The target is the bacterial enzyme MurD (UDP-N-acetylmuramoylalanine--D-glutamate ligase).

Target sequence: MERIRGVDGVLFVNDSKATNAEAAAPALAAYPRIRWIVGGQAKTRELGETAKSLSHVVKAYTIGEAGPMFAALLGEAGVDVAECETLEKATKCAAEDSQAGDTILLSPAAASFDQFKDFEDRGDAFKRLVGEL

Starting minibinder sequence: HYYDYFREFIRNLYYLLLRLADLIPDPERRRRFNRLIEYYINALYDIVNELERRYRREERRHGGGGGFFGRR

Folding the sequences together gives this model.
């Protein structure tokens, strides 16, 4: 987990290496009010260990090929969801929605290959987008 | 169950491989290795999840027959 910046009490966290649900779960447990950017390439129709920390999730912003799958699963679990399709839109929407005490978390629980070269490319893109806010 | 243990093992293996890749000083080579790690770890996840789906499907076929009105 990489803390990128804090702006007006909003924390931005890059956890792009979280390419599956088991890898994403620690970040969801670590922060109390999460605006969760989730999605990418995933074939597993389950939340896995991330399900244990959904009470920390204020809103999910789904992206990528698995975005509709995550939106359905999270919606059924009672999580507020915005389907953003792209990391750019998800980052902008999460920032616009945010308030002091929120963490905007890229912990995608999915592989990056649908929209990015690899998870480092996805993380670099997130850092650039956050810098442009 | 066994499938939960397999997923936990795959997660631990993933983080170990990422830590080993961090020892590579050339950033381009490190990124290539991280890409391979991402690919193979997700493939292992897909395999474990597919085996669990097959196990649960087979369990329903055999477990669902008890106590039903037989035709034989």
């Amino acid at each position: 987990m990489e803390r990128i910046r804090g702006v007006d009490g909003v924390l931005f966290v890059n956890d792009s290496k979280a390419t599956n649900a088991e890898a994403a779960a620690p970040a969801l447990a670590a922060y109390p009010r999460i605006r969760w950017i989730v999605g990418g390439q995933a074939k597993t129709r389950e939340l896995g260990e991330t399900a244990k920390s959904l009470s920390h999730v204020v809103k999910a912003y789904t992206i990528g090929e698995a975005g509709p799958m995550f939106a359905a699963l999270l919606g059924e679990a009672g999580v507020d969801v915005a389907e953003c399709e792209t990391l750019e839109k998800a980052t902008k929407c999460a920032a616009e929605d945010s308030q002091a005490g929120d963490t905007i978390l890229l912990s995608p629980a999915a592989a990056s290959f649908d929209q990015f070269k690899d998870f480092e490319d996805r993380g670099d893109a997130f850092k650039r987008l956050v810098g442009e806010l | 169950h066994y499938y939960d243990y397999f997923r936990e093992f795959i997660r631990n293996l993933y983080y170990l491989l990422l830590r080993l890749a961090d020892l590579i000083p050339d950033p381009e080579r490190r990124r290539r290795f991280n890409r391979l790690i991402e690919y193979y770890i997700n493939a292992l996840y897909d395999i474990v999840n597919e085996l669990e789906r097959r196990y649960r499907r087979e369990e329903r076929r055999h477990g669902g027959g008890g106590g039903f009105f037989g035709r034989r």

All structures and binding outcomes here are computer predictions, not measurements.

## Round 1

What happens when the starting binder takes R31V and E38P, both in helix 2?

Result: The variant is predicted to bind far worse, with no reliable pose, so the starting design remains the current lead. Binder R31 forms salt bridges with target E120 and D124, while binder E38 hydrogen-bonds to the target's S112 side chain and the backbone of S112 and F119. The replacements cannot make these bonds, and proline probably also disturbs the helix.

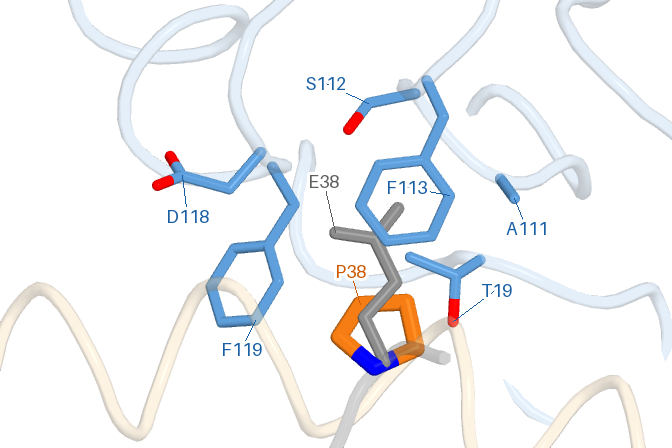
E38P laid onto the earlier pose near target S112, F113 and F119, with the old side chain gray, the new one orange and target residues blue. The close-ups each come from a single predicted structure, whose polar contacts are dashed; the text counts only contacts that most of the models share.

## Round 2

How do Y15L in helix 1 and D46W in helix 2 affect binding?

Result: Predicted binding is worse, and the pair is dropped. Binder Y15 rests against target K17 and A23 and hydrogen-bonds to the A23 backbone, whereas leucine makes no lasting contact. Binder W46 meets target K43 as aspartate does, but without a complementary charge. Either edit could be responsible.

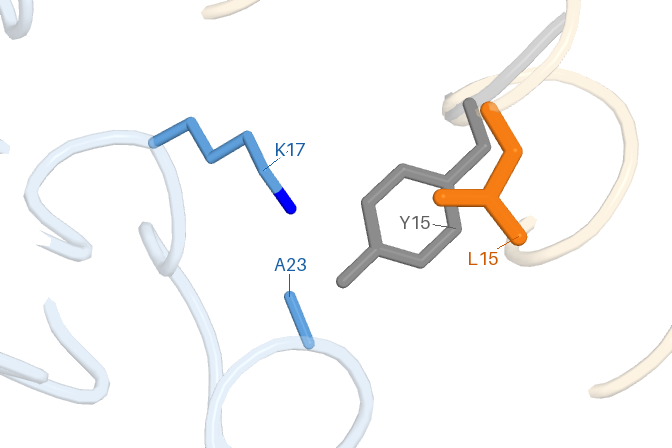
Y15L beside target K17 and A23.

## Round 3

What follows from N34E and I41V in helix 2?

Result: This variant is predicted to bind far worse and is discarded, having no dependable pose. Binder N34 lies against target F119 and hydrogen-bonds to E120, so a glutamate here plausibly brings charge repulsion. Binder I41 only grazes target N20, making it the less likely cause.

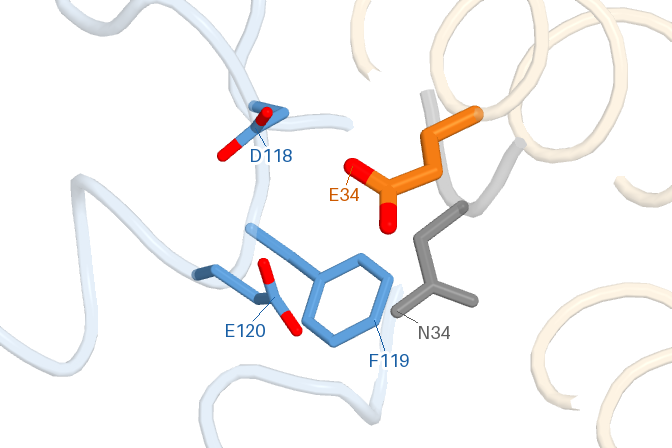
N34E near target D118, F119 and E120.

## Round 4

What if two helix 2 tyrosines change, through Y39L and Y45S?

Result: The binder is expected to bind worse, so the current lead stands. Binder L39 keeps tyrosine's contact with target F113. Binder Y45 covers target N20 and E22 and hydrogen-bonds to N20, while serine loses steady contact, suggesting it is too short.

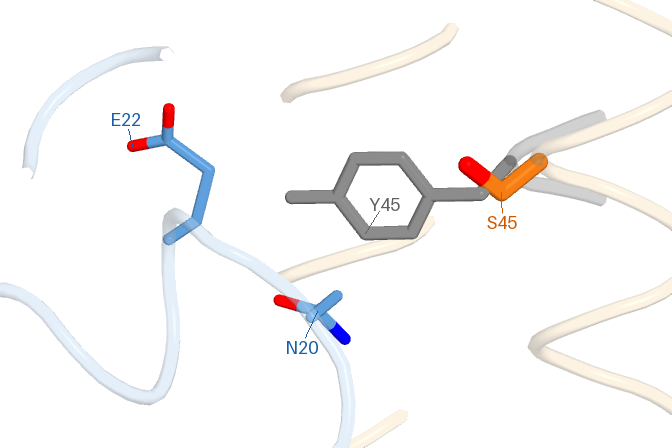
Y45S beside target N20 and E22.

## Round 5

How does the binder fare with L18I in helix 1 and R31D?

Result: It is predicted to bind far worse, no trustworthy pose emerges, and neither edit is kept. Aspartate at binder position 31 would face the acidic target residues E120 and D124, which arginine pairs with. Binder L18 nestles against target K17 and F119, where isoleucine's different branching may also fit poorly.

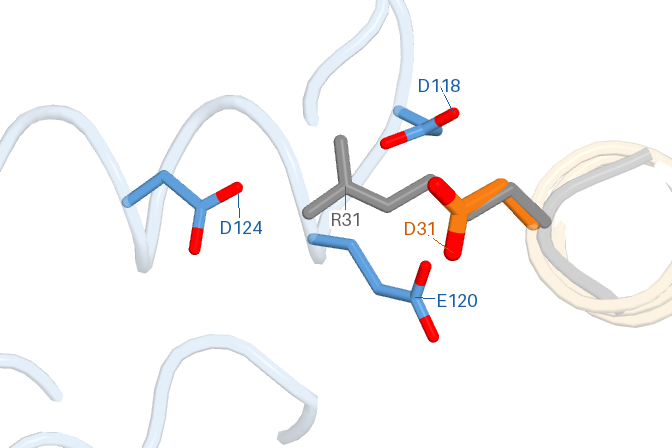
R31D laid onto the earlier pose near target D118, E120 and D124.

## Round 6

What is the effect of R11A in helix 1 with N42H in helix 2?

Result: Predicted binding is about the same, leaving the current lead in place. Binder A11 still touches target E22, as arginine does. Binder N42 only brushes target T19, N20 and A111, while histidine settles against Q41, K43 and A111. Small gains and losses elsewhere may cancel, with binder Y45, for example, leaving target E22.

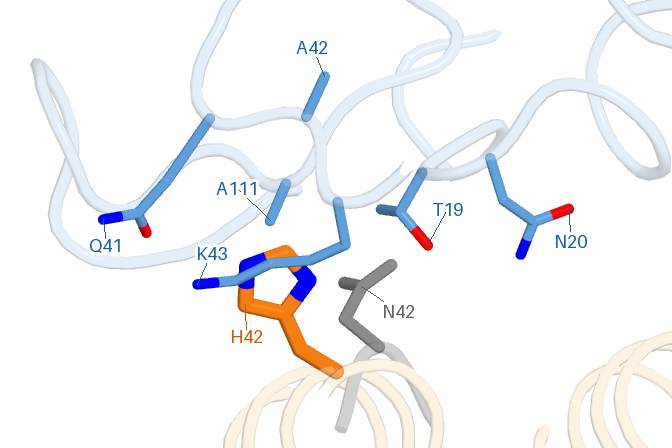
N42H among target T19, N20, Q41, K43 and A111.

## Round 7

What do R7D in helix 1 and N34D do?

Result: The pair is predicted to bind far worse, yields no reliable pose and is set aside. Binder R7 just skims target E22, and binder N34 hydrogen-bonds to target E120, so both edits put acid near acid. Aspartate is nearly asparagine's shape, which suggests a charge problem, as in round 3.

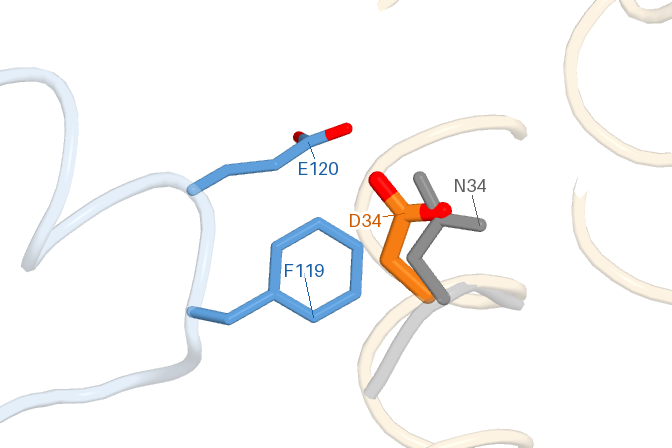
N34D laid onto the earlier pose near target F119 and E120.

## Round 8

How does helix 1 respond to R7H and Y14W?

Result: Binding is predicted to be far worse, with an uncertain pose, and both edits are dropped. Binder Y14 hydrogen-bonds to target T19 and the K17 backbone while resting on A23. Tryptophan is bulkier and lacks the hydroxyl. Losing the charge of binder R7 near target E22 may contribute too.

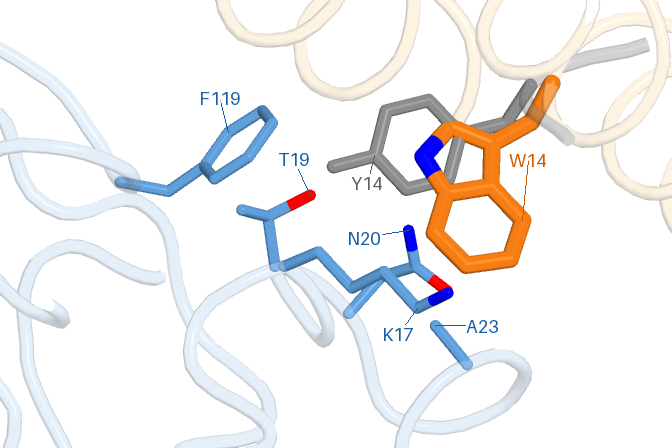
Y14W near target K17, T19 and A23.

## Round 9

Where do Y15Q and Y45F leave the design?

Result: Predicted binding is essentially unchanged, and the current lead stays. Binder Q15 gives up tyrosine's contacts with target K17 and A23. Binder F45 loses the hydrogen bond to target N20 but still lies against N20 and E22, while binder N42 gains a bond to the target's T19 backbone. Neither tyrosine's hydroxyl appears essential.

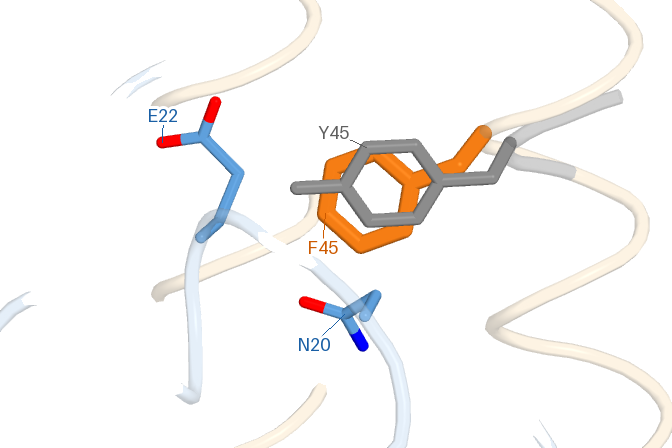
Y45F beside target N20 and E22.

## Round 10

What happens when Y14W is paired with N49R in helix 2?

Result: The variant is predicted to bind worse and is not kept. Binder W14 touches target K17 and A23 but loses tyrosine's hydrogen bonds, and neighboring Y15 loses its hold on target A23. Binder R49 trades asparagine's hydrogen bond to target T44 for a salt bridge with E22, still touching T44 and now E46. Together with round 8, this suggests position 14 prefers tyrosine.

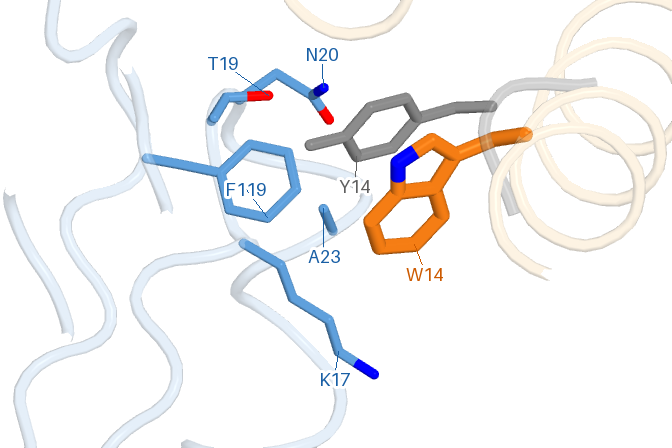
Y14W near target K17, T19, A23 and F119.

## Round 11

What comes of combining R11A with N42L?

Result: This design is predicted to bind better and becomes the current lead. Binder A11 retains contact with target E22. Binder L42 fits against target Q41, K43, A111 and F113, where asparagine makes only glancing contacts. Round 6 differs only in having histidine at 42, so leucine accounts for the advantage over that variant, probably through nonpolar packing that extends to target F113.

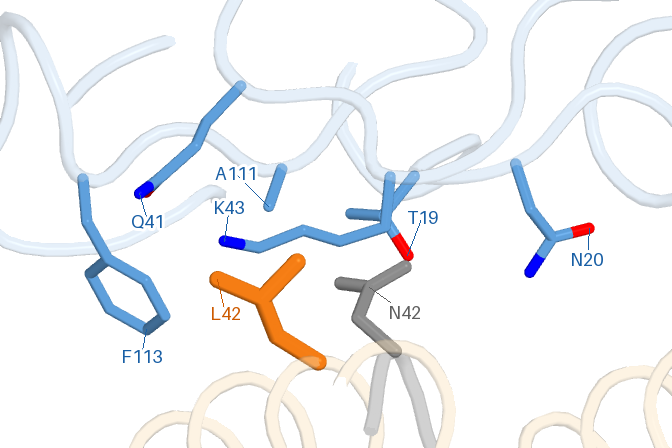
N42L among target Q41, K43, A111 and F113.

## Round 12

How do Y45F and R53E in helix 2 affect the current lead?

Result: Predicted binding is better, and both edits carry forward. The contacts do not explain why. In this background, binder Y45 simply rests on target N20, and phenylalanine does the same. Neither arginine nor glutamate at binder position 53 touches the target steadily, and binder D4 now sits near the like-charged target E46.

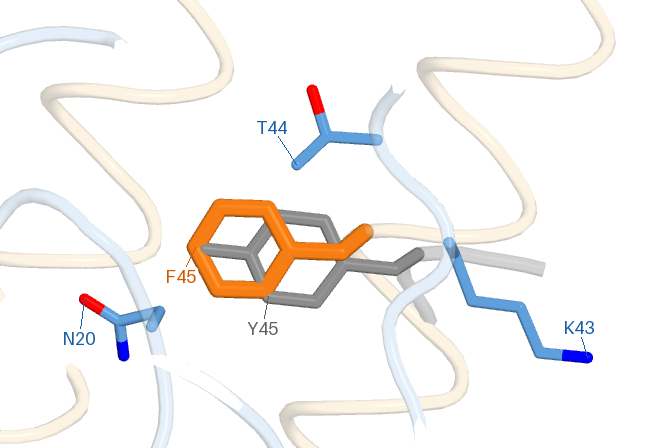
Y45F near target N20, K43 and T44.

## Round 13

What about Y15E together with D46N?

Result: The pair is predicted to bind better and joins the current lead. Binder Y15 here hydrogen-bonds to the backbone of target E22 and A23, whereas glutamate merely grazes K17 and A23. Binder N46 touches target K43 just as aspartate does. No new contact accounts for the gain, though a weak attraction between binder E15 and target K17 is conceivable.

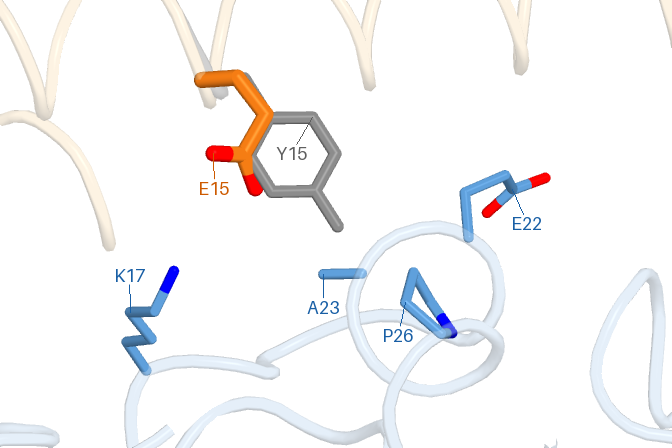
Y15E near target K17, E22 and A23.

## Round 14

What changes with Y39D and F45W?

Result: This variant is expected to bind worse, so both edits are left behind. Binder D39 still touches target F113, but a charged group probably suits that nonpolar ring less than tyrosine does. Binder W45 keeps phenylalanine's contact with target N20 and adds E22. Its own effect cannot be separated from that of Y39D.

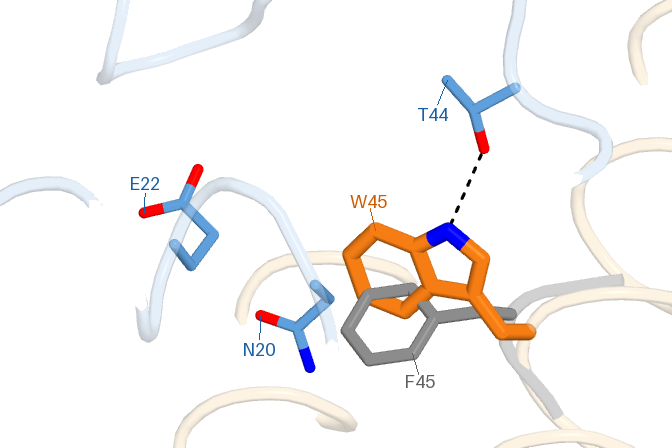
F45W near target N20, E22 and T44.

## Round 15

How does the design respond to R31S and N49Y?

Result: It is predicted to bind better and takes over as the current lead. Binder S31 replaces arginine's salt bridges to target E120 and D124 with a hydrogen bond to E120. Binder N49 hardly reaches target T44 in this background, but tyrosine spreads across K43, T44 and R45. Binder E50 also gains a salt bridge with target K43. Fuller coverage of this loop may drive the gain, although neither edit is tested alone.

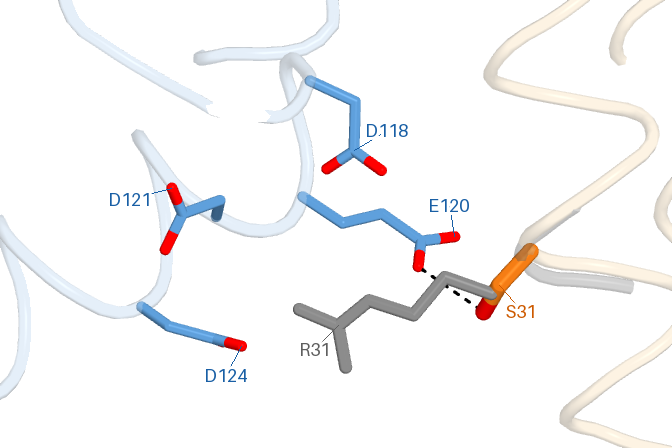
R31S near target D118, E120 and D124.

## Round 16

What do N34Y and E38F do to the interface?

Result: The variant is predicted to bind far worse and is not adopted. The pose changes, and binder Y34 has no lasting contact where asparagine engages target F119 and E120. Binder F38 lies against target E22, A23 and P26, far from glutamate's hydrogen-bond partners S112 and F119. These polar side chains probably help fix the binder's position.

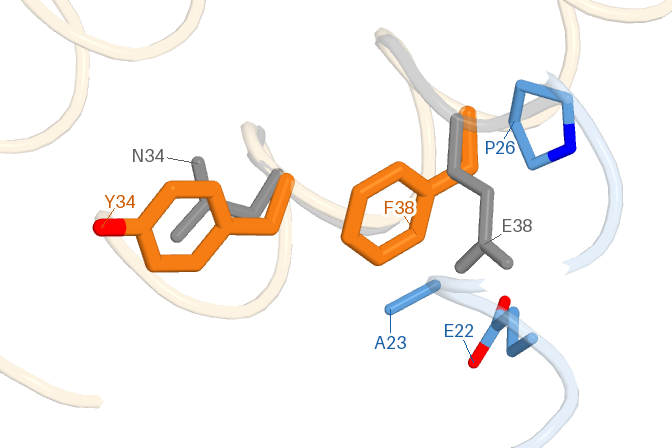
E38F and N34Y, with the old binder laid onto the new pose, near target E22, A23 and P26.

## The resulting design

The best design comes from round 15 and carries R11A, Y15E, R31S, N42L, Y45F, D46N, N49Y and R53E. It is predicted to bind far better than the start, with a confidently modelled interface.

Final sequence: HYYDYFREFIANLYELLLRLADLIPDPERRSRFNRLIEYYILALFNIVYELEERYRREERRHGGGGGFFGRR

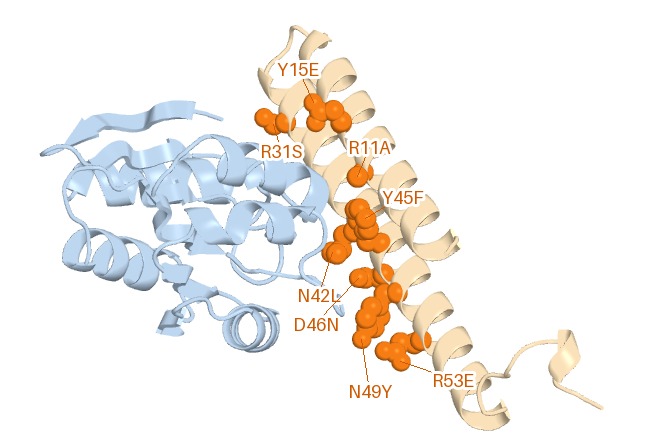
The final complex, with the target pale blue, the binder pale orange and side chains that differ from the start as orange spheres.

## What MurD wants from a binder

The predictions favor keeping a polar core: binder E38 bonding to target S112 and the F119 backbone, N34 bonding to target E120, and Y14 bonding to target T19 and the K17 backbone. Every variant altering these fares worse, though always with a second edit.

Around that core, they favor nonpolar or aromatic binder side chains: L18 against target K17 and F119, Y39 against F113, L42 against A111 and F113, F45 against N20, and Y49 along K43 to R45. Binder positions 11 and 15 can do without their large starting side chains.

Modelled charge preferences are local. Binder E50 and E53 pair with target K43 and R45 in the final design, and binder R35 with target D118. Near target E120, binder position 31 accepts a hydrogen-bond donor such as serine or arginine. The predictions argue against acids at binder positions 31, 34 and 39, proline or phenylalanine at 38, tryptophan at 14, and a side chain as small as serine at 45.